# Side-chain preferences of an antibody Fv modelled against a DUF3861 protein

Target sequence: MPGYRYRIQVEPLSDRHGAPIDKPTLVFETENHDEILKIVEYLQNREDIDFGKDKTAAFAVGLKLFSETMMEHRKHPLFAPLRDAFKEFMINLKKGAPAKDKAKPADE

Starting Fv, heavy and light variable domains: VH: QITLKESGPTLVKPTQTLTLTCTVSGFSVTRLNVHWIRQPPGKALEWLGVIRGLGSTIYNAAFMSRLTITKDNSKNQVVLTMNNMDPVDTATYYCARIHPDYQGLAYWGQGTLVTVSS VL: DIQMTQSPSSLSASVGDRVTITCKASQDISDYLAWYQQKPGKAPKLLIYDATNLATGVPDRFSGSGYGTDFTFTISSLQPEDIATYFCQQRGSGPLTFGQGTKLEIK

The two are predicted to dock like this:
């Protein structure tokens, strides 16, 4: 399934107590049907999404990585209880967009 | 299976720049953090700094004005550069890796003694 | 920076003796303390991590205890191969810092 290719890197920085930790960086490559970085910027510019810059980026990246796996494995029983709720979540996320942003999403 | 080995000059004159190379095998420096630590003869170990797998660095403030740590991913090497060497910088220099589970310095190079003298 | 202060600076003991070395941190480091053995001309060897846990392959005559600022390293029955310098290292905050070491000799 062709799409945009990404390298995802997760670098550990500290433990739950704030002490520095030193573990190998997780690195993997993945494809997504969306331009994830544009979606990150789009959600960060939404006034109704007030999670903060980094938490909104984490939300957007997590959402796109998760949803791509779910779309690729639609029949997997793990996703069955979530399927309708996730559709409703996505509808609600799109409804909250500012008028400027709503003019764009028709082609997503 | 992970090994580290320091290489470079063993004698440096005062004011010269020291360049040491840490060659890593058994793991990629693109994912591995590499630490530099030195030990003056008969004295405590001193942590100099770390370069992370993604290339960011943290330096000990005591050395930061004259210390640079870089890496060459294609050669799986980490490079220490220390400017303006002084006789007090005479030490055995080590590159090392922290064990991911223990969070202690479990993997060390053999070390190289660098002598700074006229 | 967190200063690590070890005592004693040197120690002479007989085979079979119980040996105790202490390390004090200048501020609370929880259990983020390690102990190392270093023989002349060699790189350090990690013995104890997180104050109390033995690294893999380390004999159980070695042990560590403590929390906060006061830490103790013990060899329950000294062996001839234990001749070395022993030192602590903290990872709780700031740059990694090390004790100045305790040189252990056999009588």
């Amino acid at each position: 399934m062709p799409g945009y290719r990404y390298r995802i890197q997760v670098e550990p920085l500290s433990d739950r107590h704030g002490a520095p930790i030193d573990k190998p960086t997780l690195v993997f490559e993945t494809e997504n049907h969306d331009e994830i970085l544009k979606i990150v910027e789009y959600l960060q510019n939404r006034e109704d999404i007030d999670f903060g810059k980094d938490k909104t980026a984490a939300f957007a990246v997590g959402l796109k990585l998760f949803s791509e796996t779910m779309m690729e494995h639609r029949k997997h029983p793990l996703f069955a209880p979530l399927r309708d709720a996730f559709k409703e979540f996505m509808i609600n996320l799109k409804k909250g967009a500012p008028a400027k942003d709503k003019a764009k999403p028709a082609d997503e | 299976q992970i090994t580290l080995k320091e290489s470079g000059p063993t004698l440096v004159k005062p004011t010269q720049t020291l360049t040491l190379t840490c060659t890593v095998s058994g793991f990629s420096v693109t994912r591995l953090n590499v630490h530099w630590i030195r030990q003056p003869p008969g004295k405590a170990l001193e942590w100099l700094g770390v370069i992370r797998g993604l290339g960011s660095t943290i330096y000990n403030a005591a050395f930061m004005s004259r210390l640079t740590i870089t890496k060459d991913n294609s050669k799986n090497q980490v490079v220490l550069t220390m400017n303006n060497m002084d006789p007090v910088d005479t030490a055995t220099y080590y590159c090392a890796r922290i064990h991911p589970d223990y969070q202690g310095l479990a993997y060390w190079g053999q070390g190289t003694l660098v002598t700074v003298s006229s | 920076d967190i200063q690590m202060t070890q005592s004693p600076s040197s120690l002479s003991a007989s085979v079979g003796d119980r040996v105790t070395i202490t390390c004090k941190a200048s501020q609370d480091i929880s259990d983020y303390l390690a102990w190392y053995q270093q023989k002349p001309g060699k790189a350090p060897k990690l013995l104890i991590y997180d104050a109390t846990n033995l690294a893999t392959g380390v004999p159980d005559r070695f042990s560590g205890s403590g929390y906060g600022t006061d830490f103790t390293f013990t060899i329950s029955s000294l062996q001839p191969e234990d001749i070395a310098t022993y030192f602590c290292q903290q990872r709780g905050s700031g740059p990694l810092t090390f004790g100045q070491g305790t040189k252990l000799e056999i009588k």

The target was a DUF3861 domain-containing protein from Gammaproteobacteria. All structures and binding effects described here came from prediction rather than measurement. Residues are numbered sequentially along each chain, and antibody residues are labelled heavy or light.

The site ran from target Gln9, in a strand, through a loop spanning Glu11 to Thr25. At its centre, target Asp22 formed hydrogen bonds with heavy Asn33 and His35 and lay against heavy Ile98 and Gln103. Heavy CDR2 covered the region around target Glu11, while light Tyr32 hydrogen-bonded to target Asp15 and rested on Ala19. Each design was made from, and compared with, the best one so far, termed the template.

## 1. Heavy I98R and light G92S

Heavy Ile98, in CDR3, lay against target Asp22, while light Gly92, in its own chain's CDR3, grazed target Ala19 and Pro20. Replacing them with arginine and serine was computed to be strongly unfavorable, and the template was retained. No reliable bound structure emerged, and the design could not separate the two mutations.

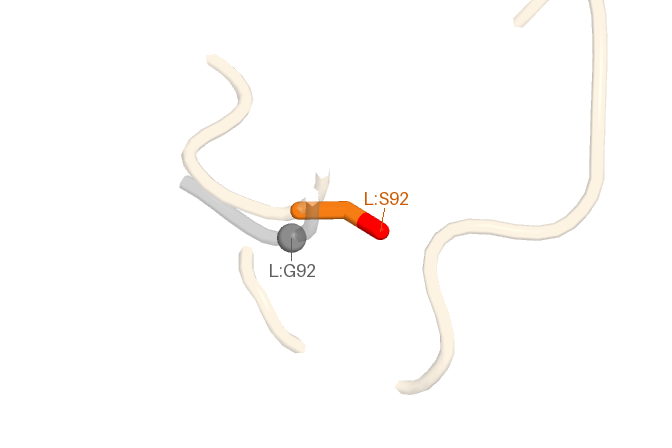
Light G92S is overlaid on the template's pose, old residue in gray and new in orange, with no target residue (blue in other close-ups) near enough to draw. Only one of the repeated predictions is pictured each time, with dashes for its possible hydrogen bonds; the text follows the consensus of the predictions, so the two can differ.

## 2. Heavy P100R

Arginine replaced heavy Pro100, a CDR3 residue that contacted target Lys23 and Pro24. The design scored below the template and could not be placed confidently on the target. Losing proline may have loosened the loop, or the added charge may have repelled target Lys23.

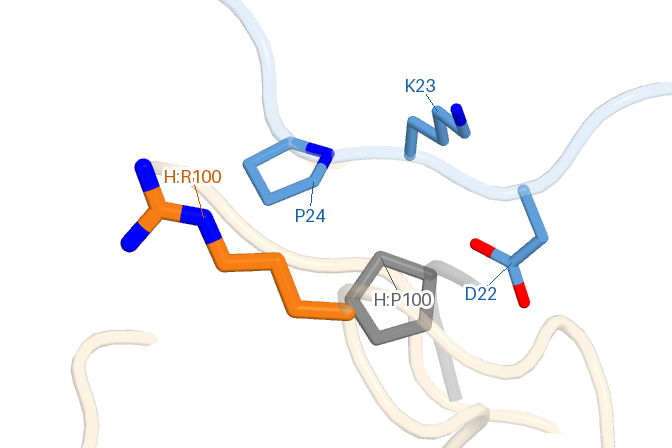
Heavy P100R is shown with target Asp22, Lys23 and Pro24.

## 3. Heavy Q103R

Heavy Gln103, also in CDR3, packed against target Ile21 and Asp22 and hydrogen-bonded to the latter's backbone. Its mutation to arginine was predicted to destabilize the complex greatly. The binding geometry became uncertain; plausibly, the longer side chain could not fit where glutamine did, despite the acid nearby.

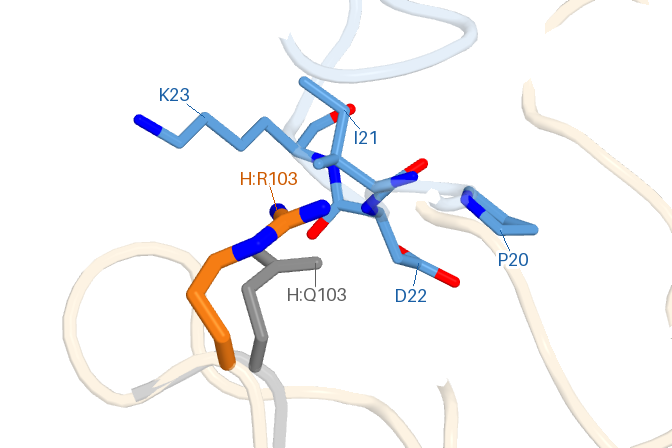
Heavy Q103R is overlaid on the template's pose beside target Pro20, Ile21, Asp22 and Lys23.

## 4. Light S30R

Light Ser30, in CDR1, had no consistent contact with the target. Arginine here was favored by the calculation, and the design became the template. Light Arg30 hydrogen-bonded to target His17 and packed against it, suggesting that its length bridged a gap serine could not. Elsewhere, heavy Leu54 gained a backbone hydrogen bond to target Glu11, and heavy Pro100 lost its packing against target Pro24.

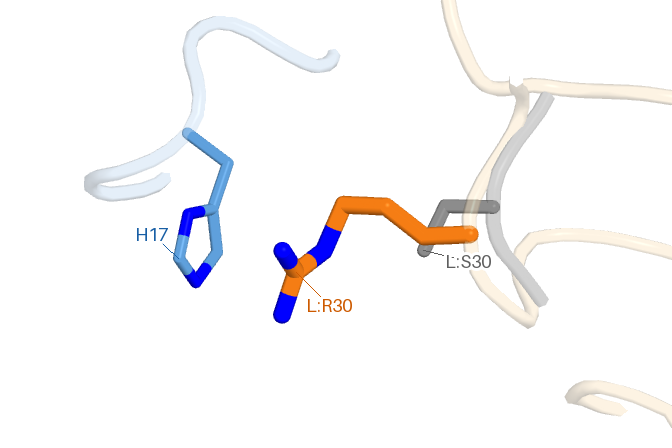
Light S30R is shown with target His17.

## 5. Light R30D

The new light Arg30, partner of target His17, was changed to aspartate. This design scored far below the template, with no dependable model of the complex. A short acid probably could not reproduce the contact, and it may also have been repelled by a loop carrying target Asp15 and Asp22.

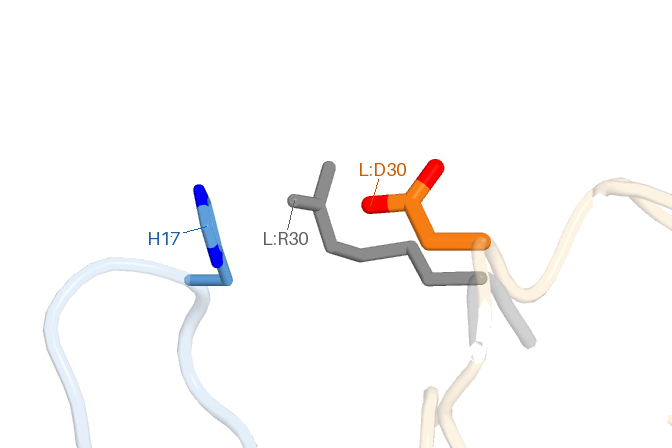
Light R30D appears beside target His17.

## 6. Heavy L54R

Heavy Leu54, in CDR2, lay across target Gln9 and Glu11 and made a backbone hydrogen bond to the latter. Substituting arginine was computed to be unfavorable. Heavy Arg54 kept only the packing against target Glu11, and heavy Arg52 lost its contacts with target Glu11 and Leu13, although heavy Pro100 regained target Pro24. A second arginine may have displaced the first, outweighing any attraction to the glutamate.

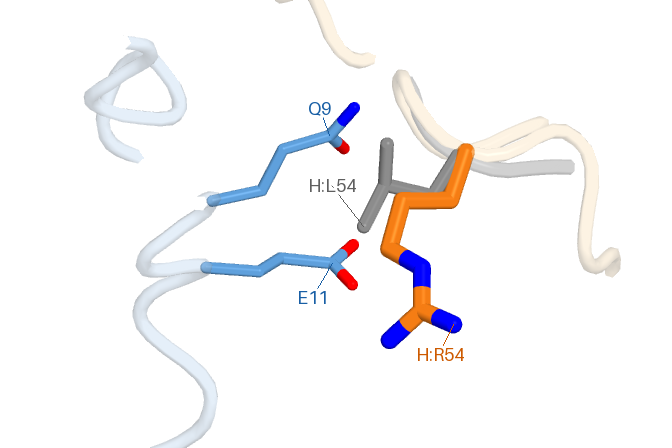
Heavy L54R is shown with target Gln9 and Glu11.

## 7. Heavy Q103N

Asparagine shortened heavy Gln103, which engaged target Ile21 and the Asp22 backbone, by one methylene group. The calculation strongly disfavored the mutation and yielded no trustworthy pose. Since both a longer residue and a shorter amide fared badly, this position seemed to need a hydrogen-bonding group at a precise distance.

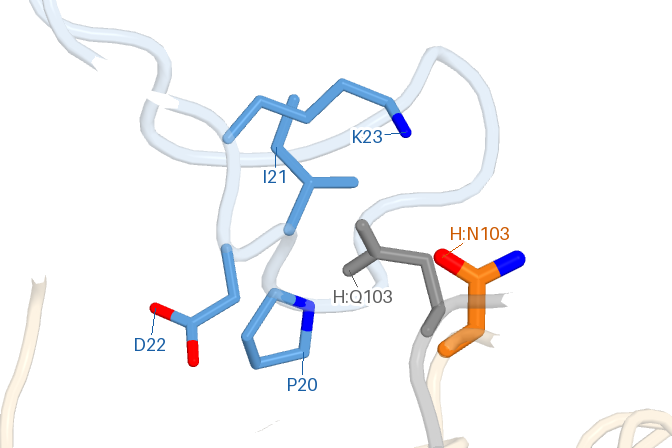
Heavy Q103N appears with target Pro20, Ile21, Asp22 and Lys23.

## 8. Heavy I98R

Heavy Ile98, adjoining target Asp22, was again replaced by arginine, this time alone. The mutation was predicted to destabilize the complex severely, and no bound arrangement could be assigned with confidence. It could therefore have accounted for the result of design 1. The surroundings of target Asp22 were probably too crowded for a long, charged side chain.

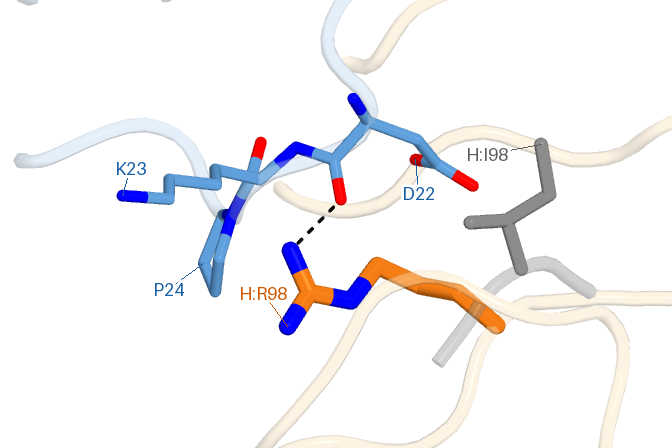
Heavy I98R is shown with target Asp22, Lys23 and Pro24.

## 9. Heavy L54W and Q103S

Tryptophan replaced heavy Leu54, which covered target Gln9 and Glu11, and serine replaced heavy Gln103, which held target Ile21 and Asp22. Together they scored far below the template, leaving the new contacts unresolved. Loss of the glutamine was a likely cause, given designs 3 and 7, but the effect of tryptophan remained unknown.

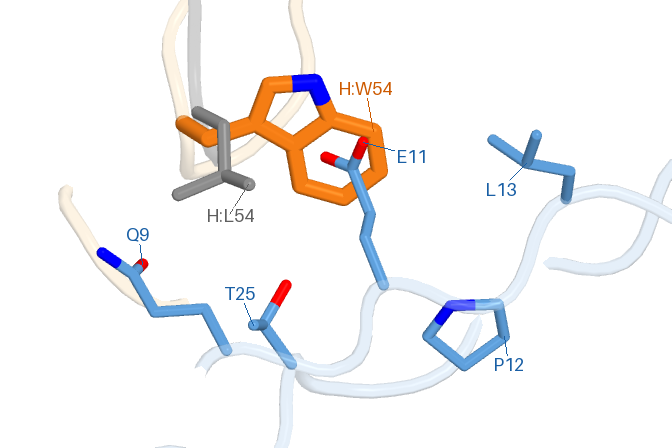
Heavy L54W is overlaid on the template's pose near target Gln9, Glu11, Pro12, Leu13 and Thr25.

## 10. Light R30Q

Glutamine took the place of light Arg30, which bonded to and packed against target His17. The exchange was disfavored by the calculation. Light Gln30 only brushed the histidine, and heavy Leu54 lost its backbone hydrogen bond to target Glu11. Polarity alone appeared insufficient; arginine's reach, and perhaps its charge, seemed to matter.

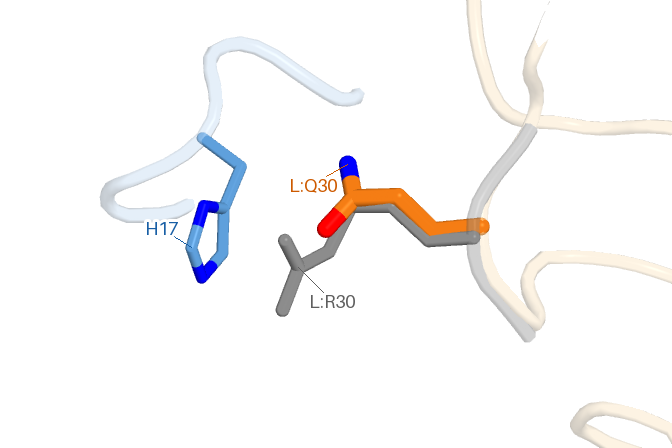
Light R30Q is drawn with target His17.

## 11. Light G92Y

Light Gly92, in marginal contact with target Ala19 and Pro20, became tyrosine. The design scored about level with the template and was not adopted. Light Tyr92 merely skimmed target Gly18, Ala19 and Pro20, while light Tyr32 gained packing against target Asp15. The added ring apparently found little surface to bury.

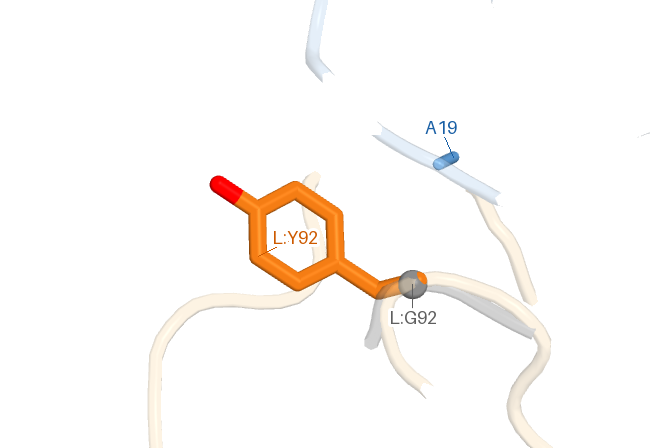
Light G92Y is shown with target Ala19.

## 12. Heavy G53S and L105F

Heavy Gly53, in CDR2, grazed target Glu11, whereas heavy Leu105, in CDR3, had no persistent target contact. Changing them to serine and phenylalanine was predicted to stabilize the complex, and both entered the template.

Heavy Ser53 hydrogen-bonded to target Thr25, while heavy Phe105 still lacked a steady target partner. Heavy Leu32 gained packing against target Lys23, and heavy Leu54 lost its backbone bond to target Glu11. The new hydrogen bond offered one explanation and altered packing within the antibody another, but neither mutation was tested alone.

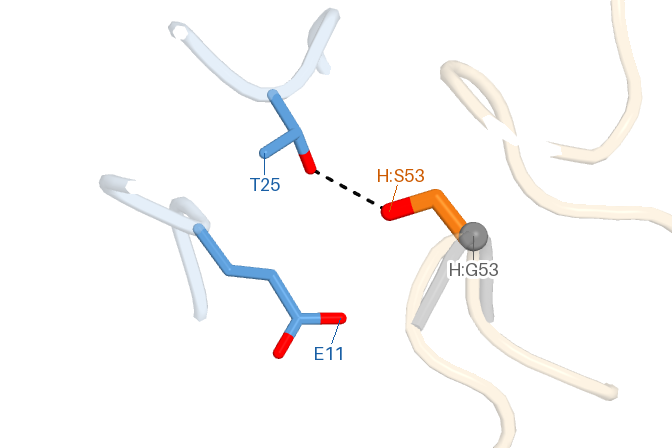
Heavy G53S appears with target Glu11 and Thr25.

## 13. Heavy R31A and light R30Q

Alanine replaced heavy Arg31, a CDR1 residue paired backbone to backbone with target Thr25, and glutamine replaced light Arg30 at target His17. The combination was computed to be unfavorable. Heavy Ala31 preserved the backbone hydrogen bond, but light Gln30 scarcely reached the histidine. As in design 10, that loss could explain the result, although a cost from alanine was not excluded.

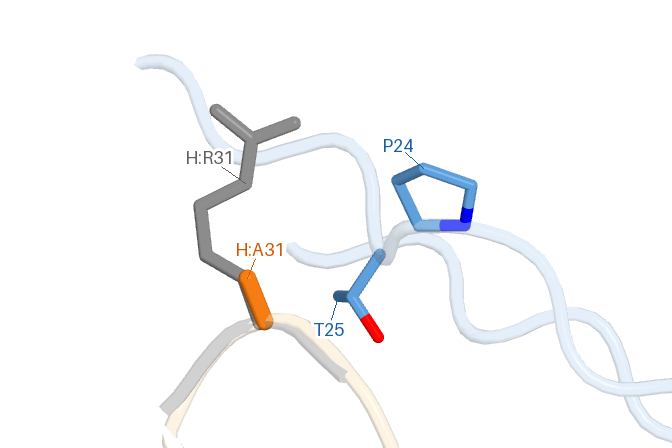
Heavy R31A is shown with target Pro24 and Thr25.

## 14. Heavy L32Y and P100Y

Tyrosines replaced heavy Leu32, in CDR1 against target Lys23 and Pro24, and heavy Pro100, against target Lys23. The design scored below the template. Heavy Tyr100 contacted both target residues, but heavy Tyr32 kept only Pro24. Heavy Leu54 gained target Thr25, and heavy Arg52 lost target Leu13. The rings may have shifted the fit, though the contacts did not identify which was costly.

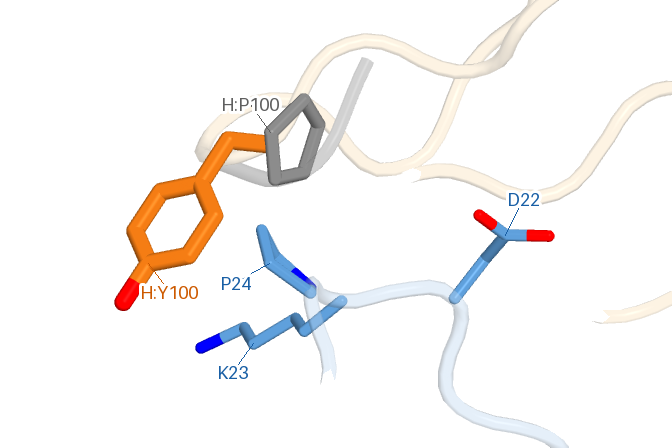
Heavy P100Y is drawn with target Asp22, Lys23 and Pro24.

## 15. Heavy I98M

Methionine was substituted for heavy Ile98 beside target Asp22. The change was computed to be essentially neutral, and isoleucine stayed. Heavy Met98 made the same contact, suggesting that another uncharged, hydrophobic side chain could fill this space.

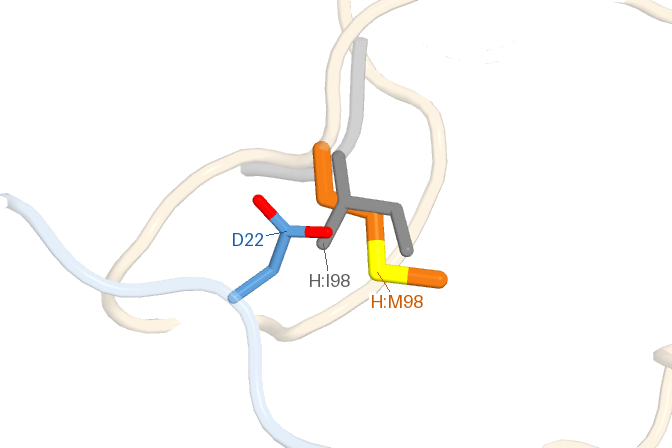
Heavy I98M appears beside target Asp22.

## 16. Heavy I98L and light G92S

Heavy Ile98, against target Asp22, became leucine, and light Gly92, at the fringe of target Gly18 to Pro20, became serine. Predicted stability hardly changed, so the template was kept. Both positions retained their contacts; heavy Asp101 gained a salt bridge with target Lys23 as heavy Pro100 lost its packing there. This tolerance further implicated arginine in design 1.

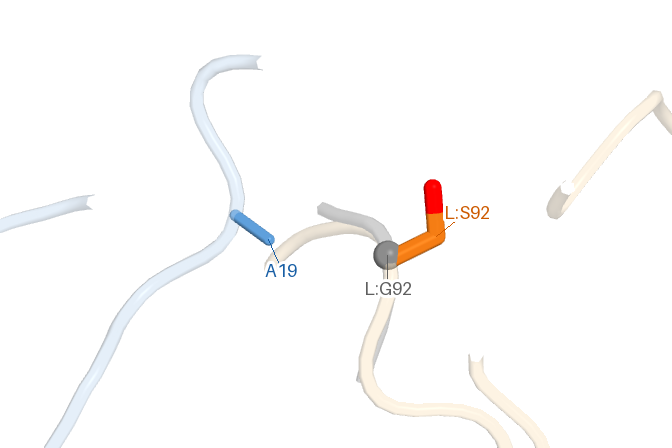
Light G92S is shown with target Ala19.

## 17. Light G94Y

Light Gly94, in CDR3, made no lasting contact with the target. Tyrosine at this position was computed to be favorable and was carried forward. Light Tyr94 packed against target Pro20. Aromatic rings commonly pair well with proline, and this position probably offered a better approach than light position 92 had.

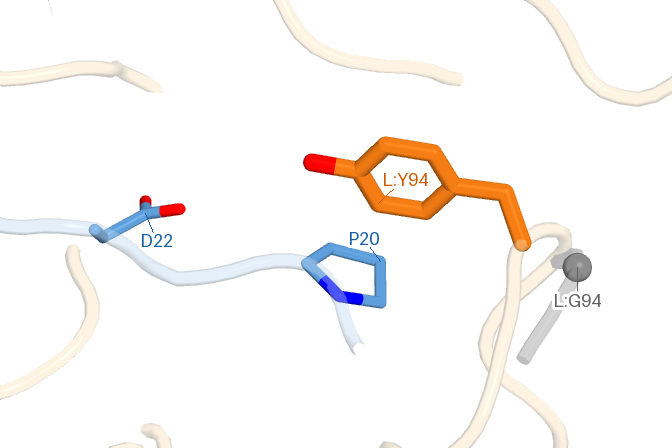
Light G94Y appears with target Pro20 and Asp22.

## 18. Heavy L54I and D101N

Isoleucine replaced heavy Leu54, which covered target Gln9 and made a backbone bond to Glu11, and asparagine replaced heavy Asp101, a CDR3 residue grazing target Lys23. The pair was strongly disfavored by the calculation.

Heavy Ile54 retained only packing against target Glu11, and heavy Asn101 had no regular target contact. Heavy Arg31 also lost its backbone bond to target Thr25, and heavy Leu32 its packing against target Lys23 and Pro24. Branching nearer the backbone, loss of a negative charge near the lysine, or both may have loosened the wider interface.

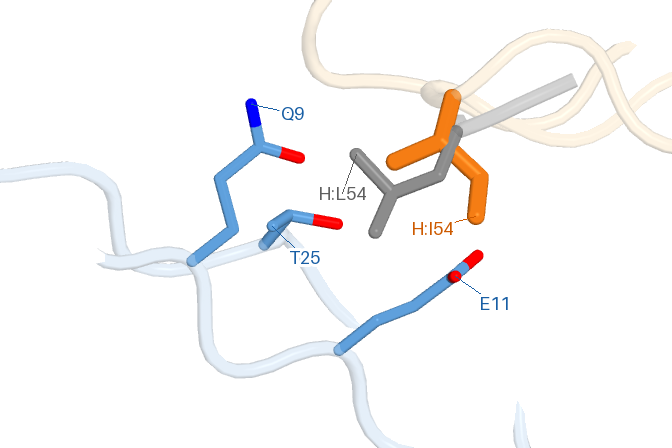
Heavy L54I is shown with target Gln9, Glu11 and Thr25.

## The final design and the target's preferences

Design 17 was the best overall, carrying heavy G53S and L105F with light S30R and G94Y. It scored far above the starting Fv, although its interface was predicted with only moderate confidence.

Final sequence: VH: QITLKESGPTLVKPTQTLTLTCTVSGFSVTRLNVHWIRQPPGKALEWLGVIRSLGSTIYNAAFMSRLTITKDNSKNQVVLTMNNMDPVDTATYYCARIHPDYQGFAYWGQGTLVTVSS VL: DIQMTQSPSSLSASVGDRVTITCKASQDIRDYLAWYQQKPGKAPKLLIYDATNLATGVPDRFSGSGYGTDFTFTISSLQPEDIATYFCQQRGSYPLTFGQGTKLEIK

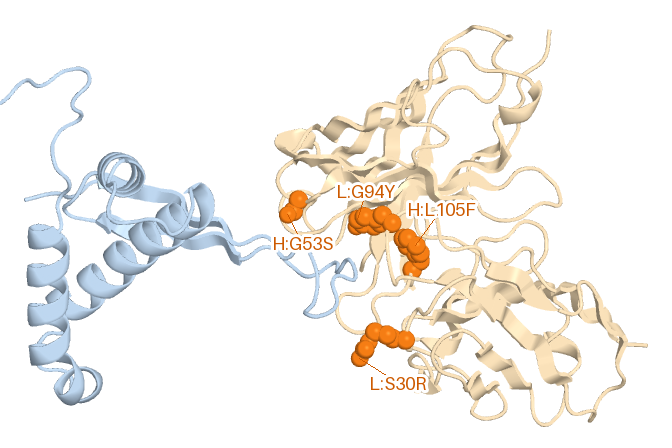
The final complex is shown with the target in pale blue, the Fv in pale orange and the side chains that differ from the start as orange spheres.

The predictions favored a closely fitted centre around target Asp22: glutamine at heavy 103 and a medium-sized hydrophobic residue at heavy 98, where isoleucine, methionine and leucine were comparable. Heavy Asn33 and His35, and light Tyr32 at target Asp15, supplied hydrogen bonds but were never varied.

Around this centre, the preferred design placed heavy Leu32 and Pro100 against target Lys23 and Pro24, and heavy Arg52 and Leu54 over target Gln9, Glu11 and Leu13. Target Thr25 was held by the heavy Arg31 backbone and by heavy Ser53, which also bonded to target Glu11 and was favored jointly with heavy Phe105. On the light chain, the calculations rewarded side chains that reached previously unengaged surface, namely arginine at 30 for target His17 and tyrosine at 94 for target Pro20. Light 92 accepted serine or tyrosine without benefit.

The predictions argued against arginine at heavy 54, 98, 100 or 103, despite the nearby target acids, and against shortening heavy Gln103 or light Arg30, the latter especially to an acid. They also disfavored paired tyrosines at heavy 32 and 100, and the seemingly conservative combination of heavy L54I and D101N. Overall, they favored preserving the fit at the centre while adding contacts at the edge.